The target was the glycine cleavage system H protein from Acaryochloris marina.

Target sequence: MSFEYPDNLKYMDSHEYVRLEGDVATVGITAFAIDQLGDIVFIELPEVGDELSQGETMGNIESVKAVEDIYAPINGTVLECNTAIADAPEQLAEDPYNNGWLLKIKVSGPAALDKAMSASDYQAKVEG

Starting binder sequence: SGELQRMLRELRAGLEQARDEFEREGLSDKEYRLNLVAVLRDAIYAAKAYFKKNGLSFGAYKRFAKQQIDLYEEFA

In silico complex, binder last:
Amino acid sequence: MSFEYPDNLKYMDSHEYVRLEGDVATVGITAFAIDQLGDIVFIELPEVGDELSQGETMGNIESVKAVEDIYAPINGTVLECNTAIADAPEQLAEDPYNNGWLLKIKVSGPAALDKAMSASDYQAKVEG
Amino acid sequence: SGELQRMLRELRAGLEQARDEFEREGLSDKEYRLNLVAVLRDAIYAAKAYFKKNGLSFGAYKRFAKQQIDLYEEFA
Repeated sequence: MSFEYPDNLKYMDSHEYVRLEGDVATVGITAFAIDQLGDIVFIELPEVGDELSQGETMGNIESVKAVEDIYAPINGTVLECNTAIADAPEQLAEDPYNNGWLLKIKVSGPAALDKAMSASDYQAKVEG
Repeated sequence: SGELQRMLRELRAGLEQARDEFEREGLSDKEYRLNLVAVLRDAIYAAKAYFKKNGLSFGAYKRFAKQQIDLYEEFA
């Protein structure tokens, strides 16, 4: 089965994707990871204004199979959370990359995604 | 705790009701799955609220969530 890996994103080992536009990072979970989780039943997100350090847990996602942490991909402050997806988590799998974004981070300091992968590297890693 | 056991009994009852409806009404497999997920989601909300109210750790929550998941899988 082949999943979508948009080229305009960066990807974390923990399966978060990042769309960086200026100093705003939009974060979500890849289609591959959502498929591995199965039916999504709960998403816990941080609050707007929360300070995030790269690599810290910032929320969790619960499916019919597992409870998994969501990790901050970059330093910053939570600017916005997608409450529509949190209120209807079953919709996450329908459109992970557009309507299925989870939160936006106002990046603090240099926007270093030094642990992130390109789409092709991520695809090779998870399909490999 | 007795409250956690009550939550598991309520989850089982909800899953049984969904299965009975599936069989009685001839629902599609997709409709059945969505109903089971809705039952599990309600149970998750109650459990998270209980763990938060009582100051219980996320690690303890994950262990309880495993029990809920195992129970859900009996019906899925």

All structures and binding effects described here were predicted by computation, and none was measured.

## Round 1: Ile69 and Tyr72

With aspartate in place of Ile69 and lysine in place of Tyr72, the binder was predicted to bind far less avidly than the starting design, which remained the baseline. In helix 3, Ile69 had rested against the target's Val64, Lys65 and Ala66, and Tyr72 against Val64. The variant could not be placed reliably on the target. Charged side chains probably suited this largely nonpolar contact poorly, although the effects of the two mutations could not be separated.

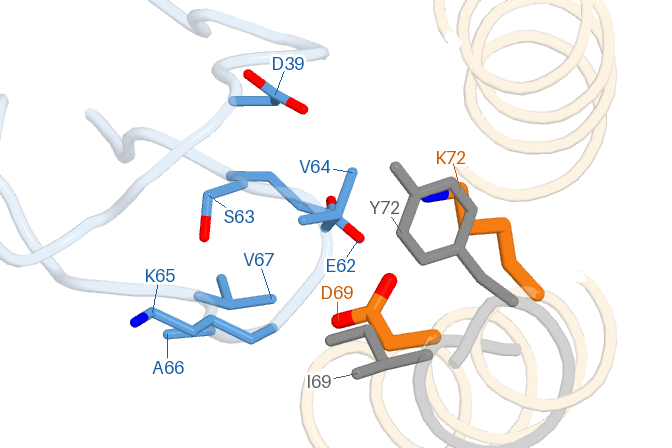
Aspartate and lysine in place of Ile69 and Tyr72, with old side chains gray, new ones orange and target residues, including Val64, Lys65 and Ala66, blue. In every panel, a dashed line is a polar contact in that particular model; the text goes by what most predictions agree on, which may be fewer bonds.

## Round 2: Lys62

With glutamine in place of Lys62, the target was predicted to be engaged less well than by the baseline. This helix 3 lysine had touched the target's Val67 and formed a salt bridge with its Asp69. Neutral glutamine kept only the Val67 contact, suggesting that the charge pairing contributed to binding. The mutation was dropped.

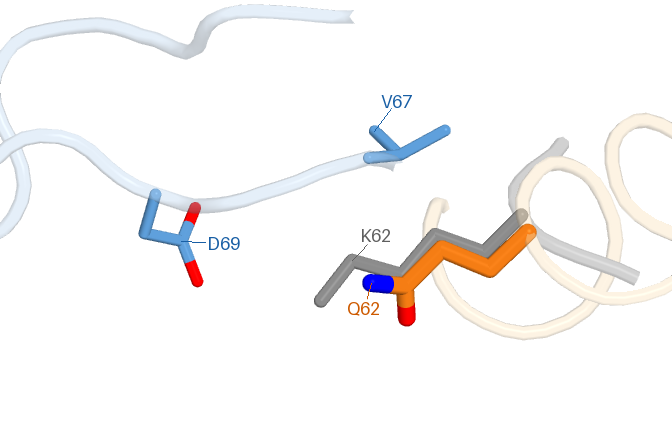
Glutamine in place of Lys62, with target residues Val67 and Asp69.

## Round 3: Lys48

Owing to aspartate in place of Lys48, the complex was predicted to weaken greatly. From helix 2, the lysine had lain against the target's Phe42, paired with its Glu44 and hydrogen-bonded to its Asn60. No dependable binding arrangement emerged for the variant. A short, acidic side chain would be expected to forfeit these interactions and repel Glu44. Lys48 was retained.

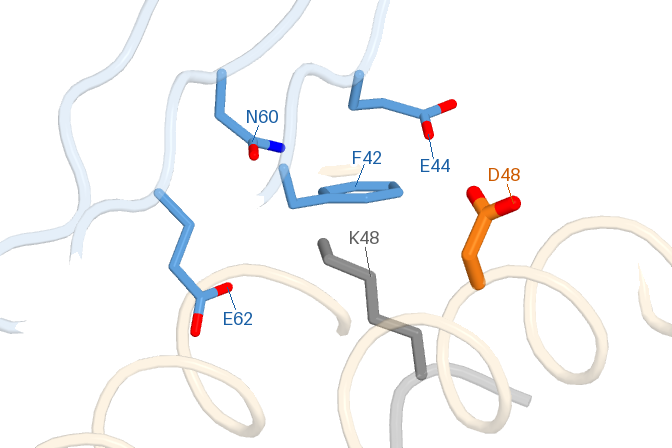
Aspartate in place of Lys48, with target residues Phe42, Glu44, Asn60 and Glu62.

## Round 4: Phe58 and Tyr72

With threonine in place of Phe58 and tryptophan in place of Tyr72, the binder was expected to bind much as before. Both positions lay in helix 3. Phe58 had covered the target's Asn60 and Val67, whereas threonine made no lasting contact; tryptophan met the target's Val64 as tyrosine had. Either the phenyl ring contributed little, or the larger tryptophan offset its loss. The baseline was unchanged.

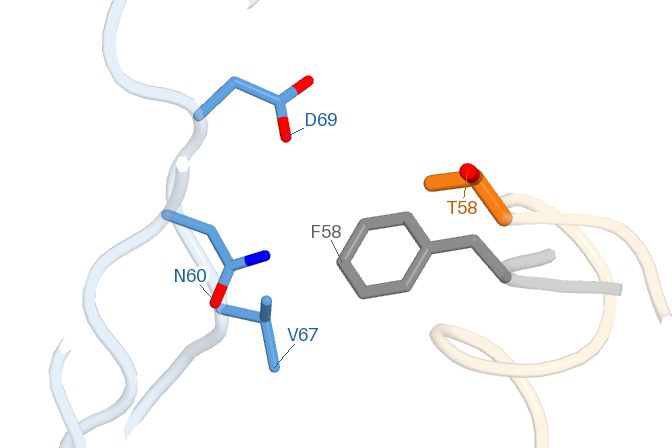
Threonine in place of Phe58, with target residues Asn60, Val67 and Asp69.

## Round 5: Arg33

With asparagine in place of Arg33, the target was engaged about as well as by the baseline, according to the prediction. The helix 2 arginine had formed a salt bridge with Asp39 in a target loop, while asparagine found no stable partner on the target. That bridge therefore appeared dispensable, perhaps because water competed for both charges. The mutation was not carried forward.

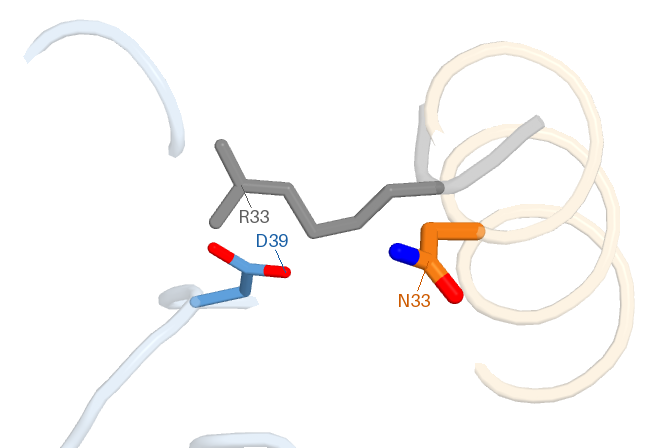
Asparagine in place of Arg33, with target residue Asp39.

## Round 6: Lys48

Owing to phenylalanine in place of Lys48, the modelled complex weakened. The ring lay against the target's Phe42 and Glu44 but could supply neither the salt bridge to Glu44 nor the hydrogen bond to Asn60. Elsewhere, binder Tyr45 gained a hydrogen bond to the backbone of target Ala86, and binder Tyr61 lost its packing against target Glu62. Nonpolar contact apparently could not replace lysine's polar interactions, and the baseline stood.

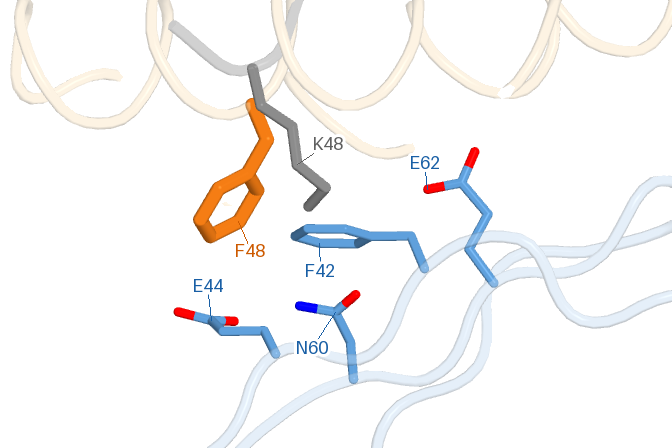
Phenylalanine in place of Lys48, with target residues Phe42, Glu44, Asn60 and Glu62.

## Round 7: Val37

With alanine in place of Val37, the binder was predicted to bind less avidly. Valine, in helix 2, had pressed against the target's Asp39, whereas alanine only grazed the target's Val41. A lone methyl group probably left this part of the interface underfilled. Val37 was kept.

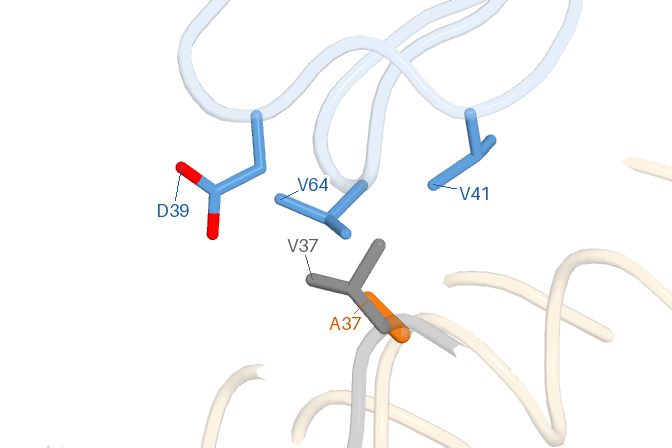
Alanine in place of Val37, with target residues Asp39, Val41 and Val64.

## Round 8: Ile44 and Phe58

With aspartate in place of Ile44 and valine in place of Phe58, predicted engagement of the target fell far below that of the baseline. Ile44, in helix 2, had nestled among the target's strand residues Val41, Phe42 and Glu62, while Phe58 had met the target's Asn60 and Val67. The variant's position on the target was uncertain. Burying a carboxylate beside hydrophobic residues and a glutamate was a plausible cause, though neither mutation was isolated. Both were discarded.

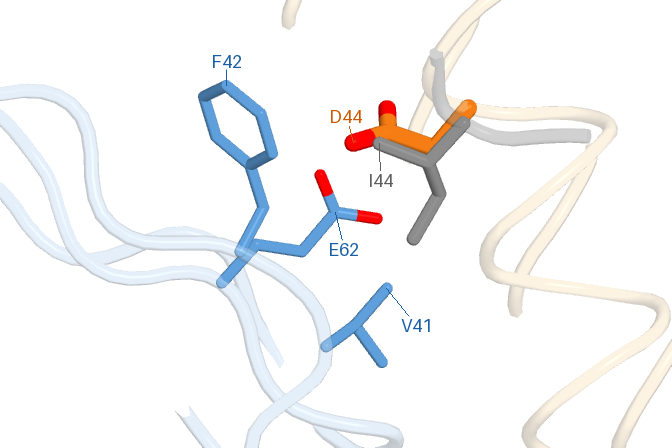
Aspartate in place of Ile44, with target residues Val41, Phe42 and Glu62.

## Round 9: Ile44

Owing to asparagine in place of Ile44, the complex was computed to weaken. Asparagine hydrogen-bonded to the target's Glu62 but gave up isoleucine's packing against Val41, Phe42 and Glu62. Binder Arg41 also gained a hydrogen bond to the backbone of target Val41. The new polar bonds seemed not to repay the lost hydrophobic contact, and Ile44 stayed.

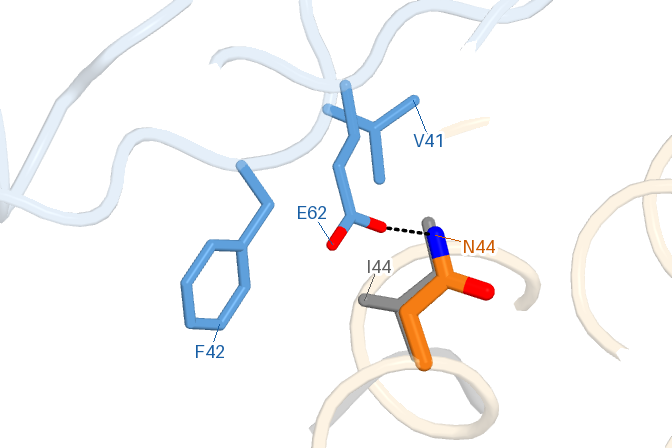
Asparagine in place of Ile44, with target residues Val41, Phe42 and Glu62.

## Round 10: Ile44

With histidine in place of Ile44, the binder was expected to bind far less avidly. Histidine likewise exchanged the packing for a hydrogen bond to target Glu62. The target's Glu44 gained packing from binder Lys48 and a salt bridge from binder Lys52. These contacts did not explain why histidine fared worse than asparagine, although its bulkier ring may have fitted poorly. The mutation was rejected.

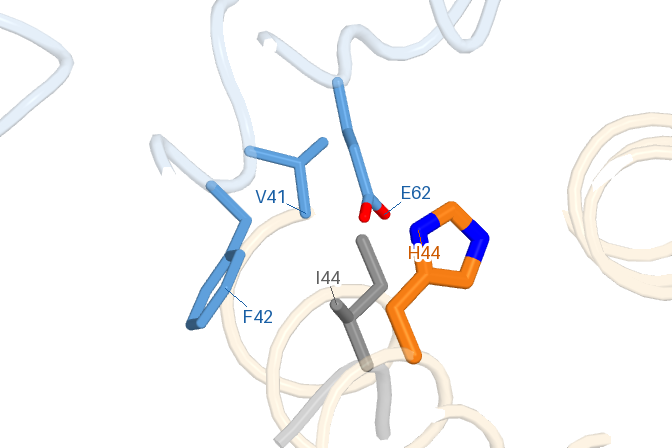
Histidine in place of Ile44, with target residues Val41, Phe42 and Glu62.

## Round 11: Tyr61 and Ala65

With threonine in place of Tyr61 and glutamine in place of Ala65, the target was predicted to be engaged far less well than by the baseline. In helix 3, Tyr61 had both leaned on and hydrogen-bonded to the target's Glu62, while Ala65 had just brushed Glu62 and Val67. Modelling gave no trustworthy bound structure. Threonine may have been too short to reach Glu62, or glutamine too large for the space alanine had occupied. Neither was kept.

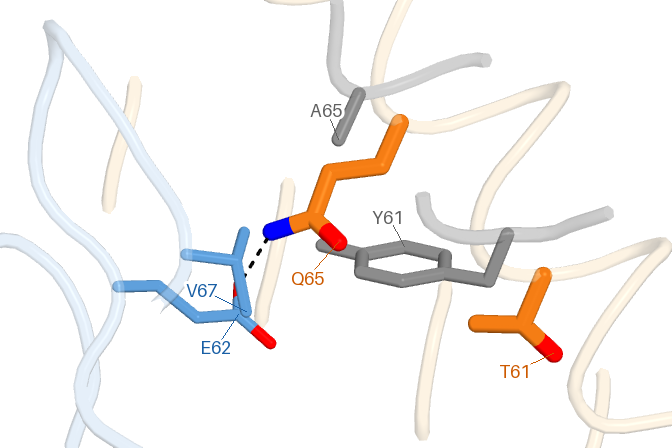
Threonine and glutamine in place of Tyr61 and Ala65, with target residues Glu62 and Val67.

## Round 12: Leu40

Owing to phenylalanine in place of Leu40, the complex was predicted to strengthen greatly. From helix 2, leucine had reached only Val64 in a target loop, whereas phenylalanine also reached the target's strand residue Val41. The larger ring probably filled the hydrophobic space between these valines more completely. The gain came even though binder Ile44 lost its packing against target Val41 and Phe42, and binder Lys48 its salt bridge with target Glu44. This variant became the baseline.

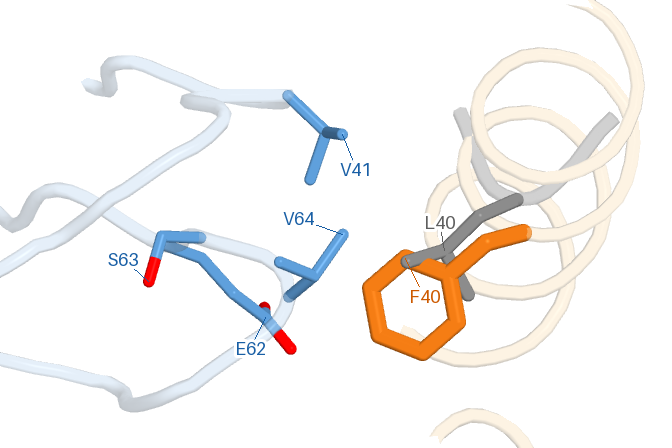
Phenylalanine in place of Leu40, with target residues Val41, Glu62, Ser63 and Val64.

## Round 13: Tyr72

With phenylalanine in place of Tyr72, the binder was predicted to bind about as avidly as before. Either ring sat against the target's Val64, as tryptophan had in round 4. The contact thus seemed to rely on nonpolar surface, with little role for the hydroxyl group. The baseline kept Tyr72.

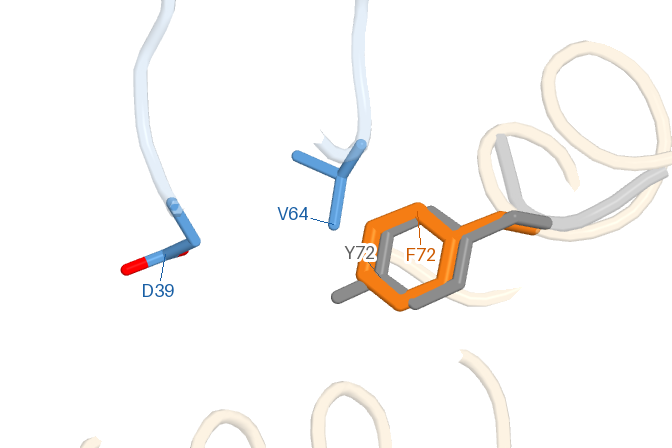
Phenylalanine in place of Tyr72, with target residues Asp39 and Val64.

## Round 14: Phe40

With valine in place of Phe40, computed engagement of the target was poorer than with the baseline. Valine still touched the target's Val64 but no longer reached its Val41, with which binder Ile44 regained contact. The result supported the inference that position 40 benefited from a large hydrophobic side chain. Phe40 was retained.

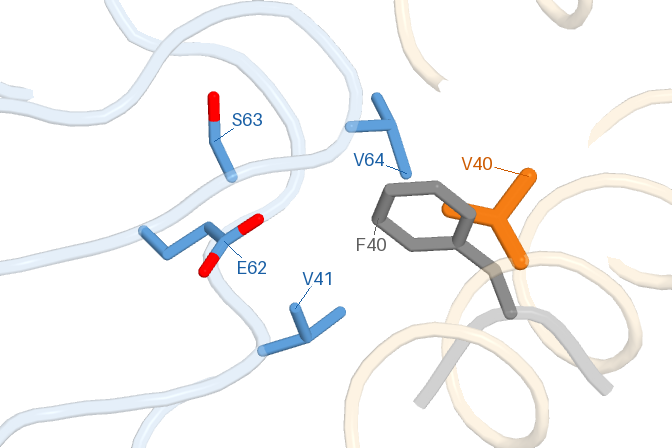
Valine in place of Phe40, with target residues Val41, Glu62, Ser63 and Val64.

## Round 15: Phe40 and Phe58

Owing to leucine in place of Phe40 and lysine in place of Phe58, the modelled complex weakened. Here leucine touched both Val41 and Val64 of the target, and lysine traded packing against target Asn60 and Val67 for a salt bridge with Asp69. Binder Arg41 gained a salt bridge with target Glu90, and binder Ile44 again met target Val41 and Phe42. The contacts alone did not account for the decline, but round 12 suggested that losing the ring at position 40 was sufficient. The baseline stood.

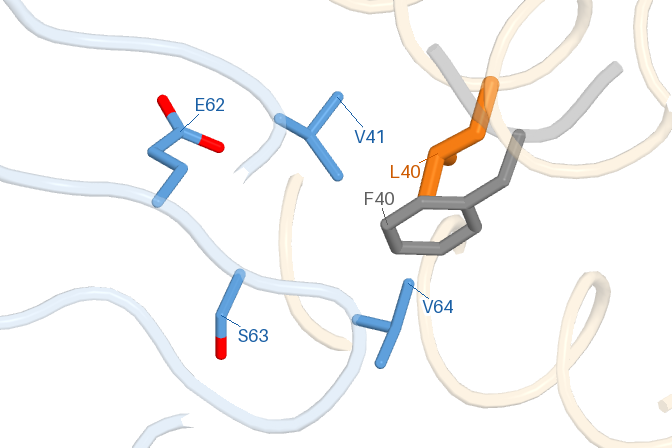
Leucine in place of Phe40, with target residues Val41, Glu62, Ser63 and Val64.

## Round 16: Ile44

With valine in place of Ile44, the binder was expected to bind more avidly. In the baseline, isoleucine had packed against only the target's Glu62, whereas valine also met Val41 and Phe42. Binder Lys48 switched its salt bridge from target Glu62 to Glu44. Still hydrophobic and branched but one carbon smaller, valine may have settled more easily beside the binder's Phe40, a helical turn away. The mutation joined Phe40 in the baseline.

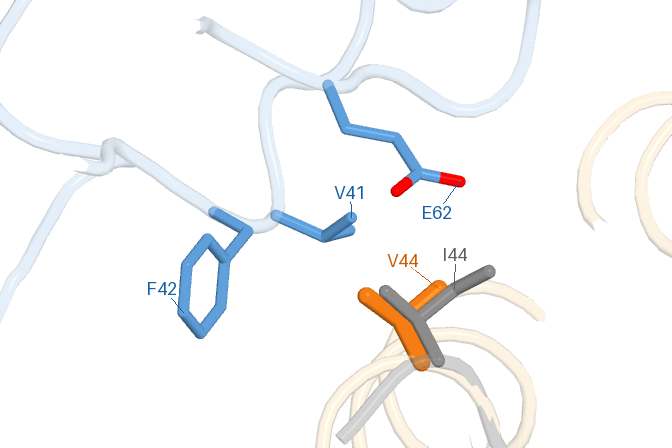
Valine in place of Ile44, with target residues Val41, Phe42 and Glu62.

## Round 17: Asp29 and Tyr45

With glutamate in place of Asp29 and leucine in place of Tyr45, the target was predicted to be engaged about as well as by the baseline. Both sites lay in helix 2. Neither acid at position 29 made persistent contact with the target, and leucine preserved tyrosine's contact with target Phe42. An aliphatic side chain therefore appeared adequate at position 45. Neither mutation was adopted.

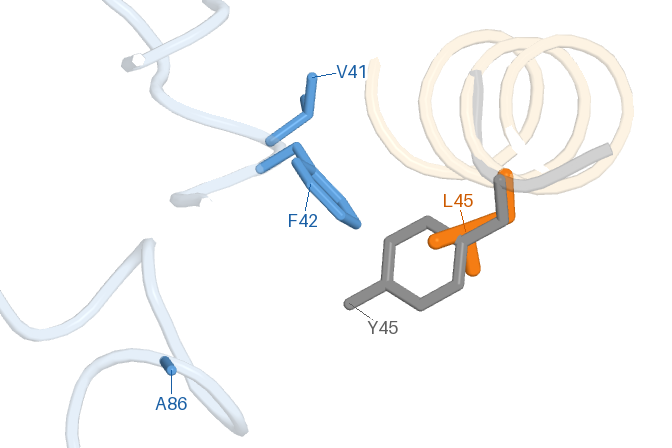
Leucine in place of Tyr45, with target residues Val41, Phe42 and Ala86.

## Round 18: Lys30 and Lys48

Owing to glutamate in place of Lys30 and arginine in place of Lys48, the complex was predicted to strengthen. Arginine kept lysine's interactions with the target's Phe42, Glu44 and Asn60 and added a salt bridge with Glu62, while binder Lys62 ceased packing against target Val67. Position 30, also in helix 2, had no consistent target contact before or after. Arginine's broad guanidinium group, spanning both glutamates, offered a plausible explanation, but neither mutation was tested alone. Both were carried forward.

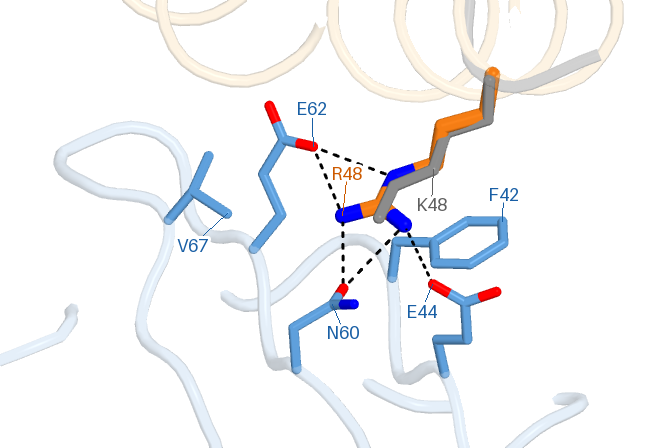
Arginine in place of Lys48, with target residues Phe42, Glu44, Asn60, Glu62 and Val67.

## Final design and target preferences

The best design came from round 18 and carried Glu30, Phe40, Val44 and Arg48. Its interface was modelled with confidence, and it was predicted to bind far better than the starting design.

Final binder sequence: SGELQRMLRELRAGLEQARDEFEREGLSDEEYRLNLVAVFRDAVYAARAYFKKNGLSFGAYKRFAKQQIDLYEEFA

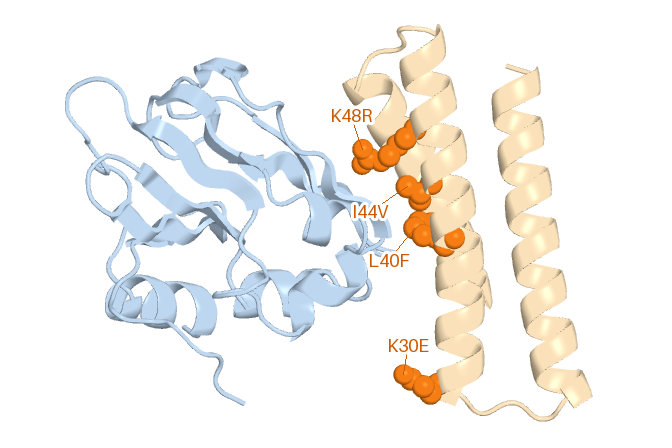
The whole final complex, with the target pale blue, the binder pale orange and side chains that differ from the start as orange spheres.

The predictions favored a hydrophobic center on helix 2. Phenylalanine at position 40 spanned the target's Val41 and Val64, and alongside it a compact valine at 44 fitted against the target's Val41, Phe42 and Glu62. Valine was also preferred to alanine at 37. Around this center, long, positively charged side chains were favored at 48, facing the target's Glu44 and Glu62, and at 62, facing its Asp69. On helix 3, tyrosine at 61, a small residue at 65, a hydrophobic one at 69 and an aromatic one at 72 appeared worth keeping, although that evidence came mostly from paired mutations. Binder positions 29, 33, 45 and possibly 58 seemed more tolerant.

The predictions argued against smaller side chains at binder positions 37 and 40, polar ones at 44, and loss of positive charge at 48 or 62, above all an acid at 48. They also disfavored introducing charges at both 69 and 72, opposite the target's Val64.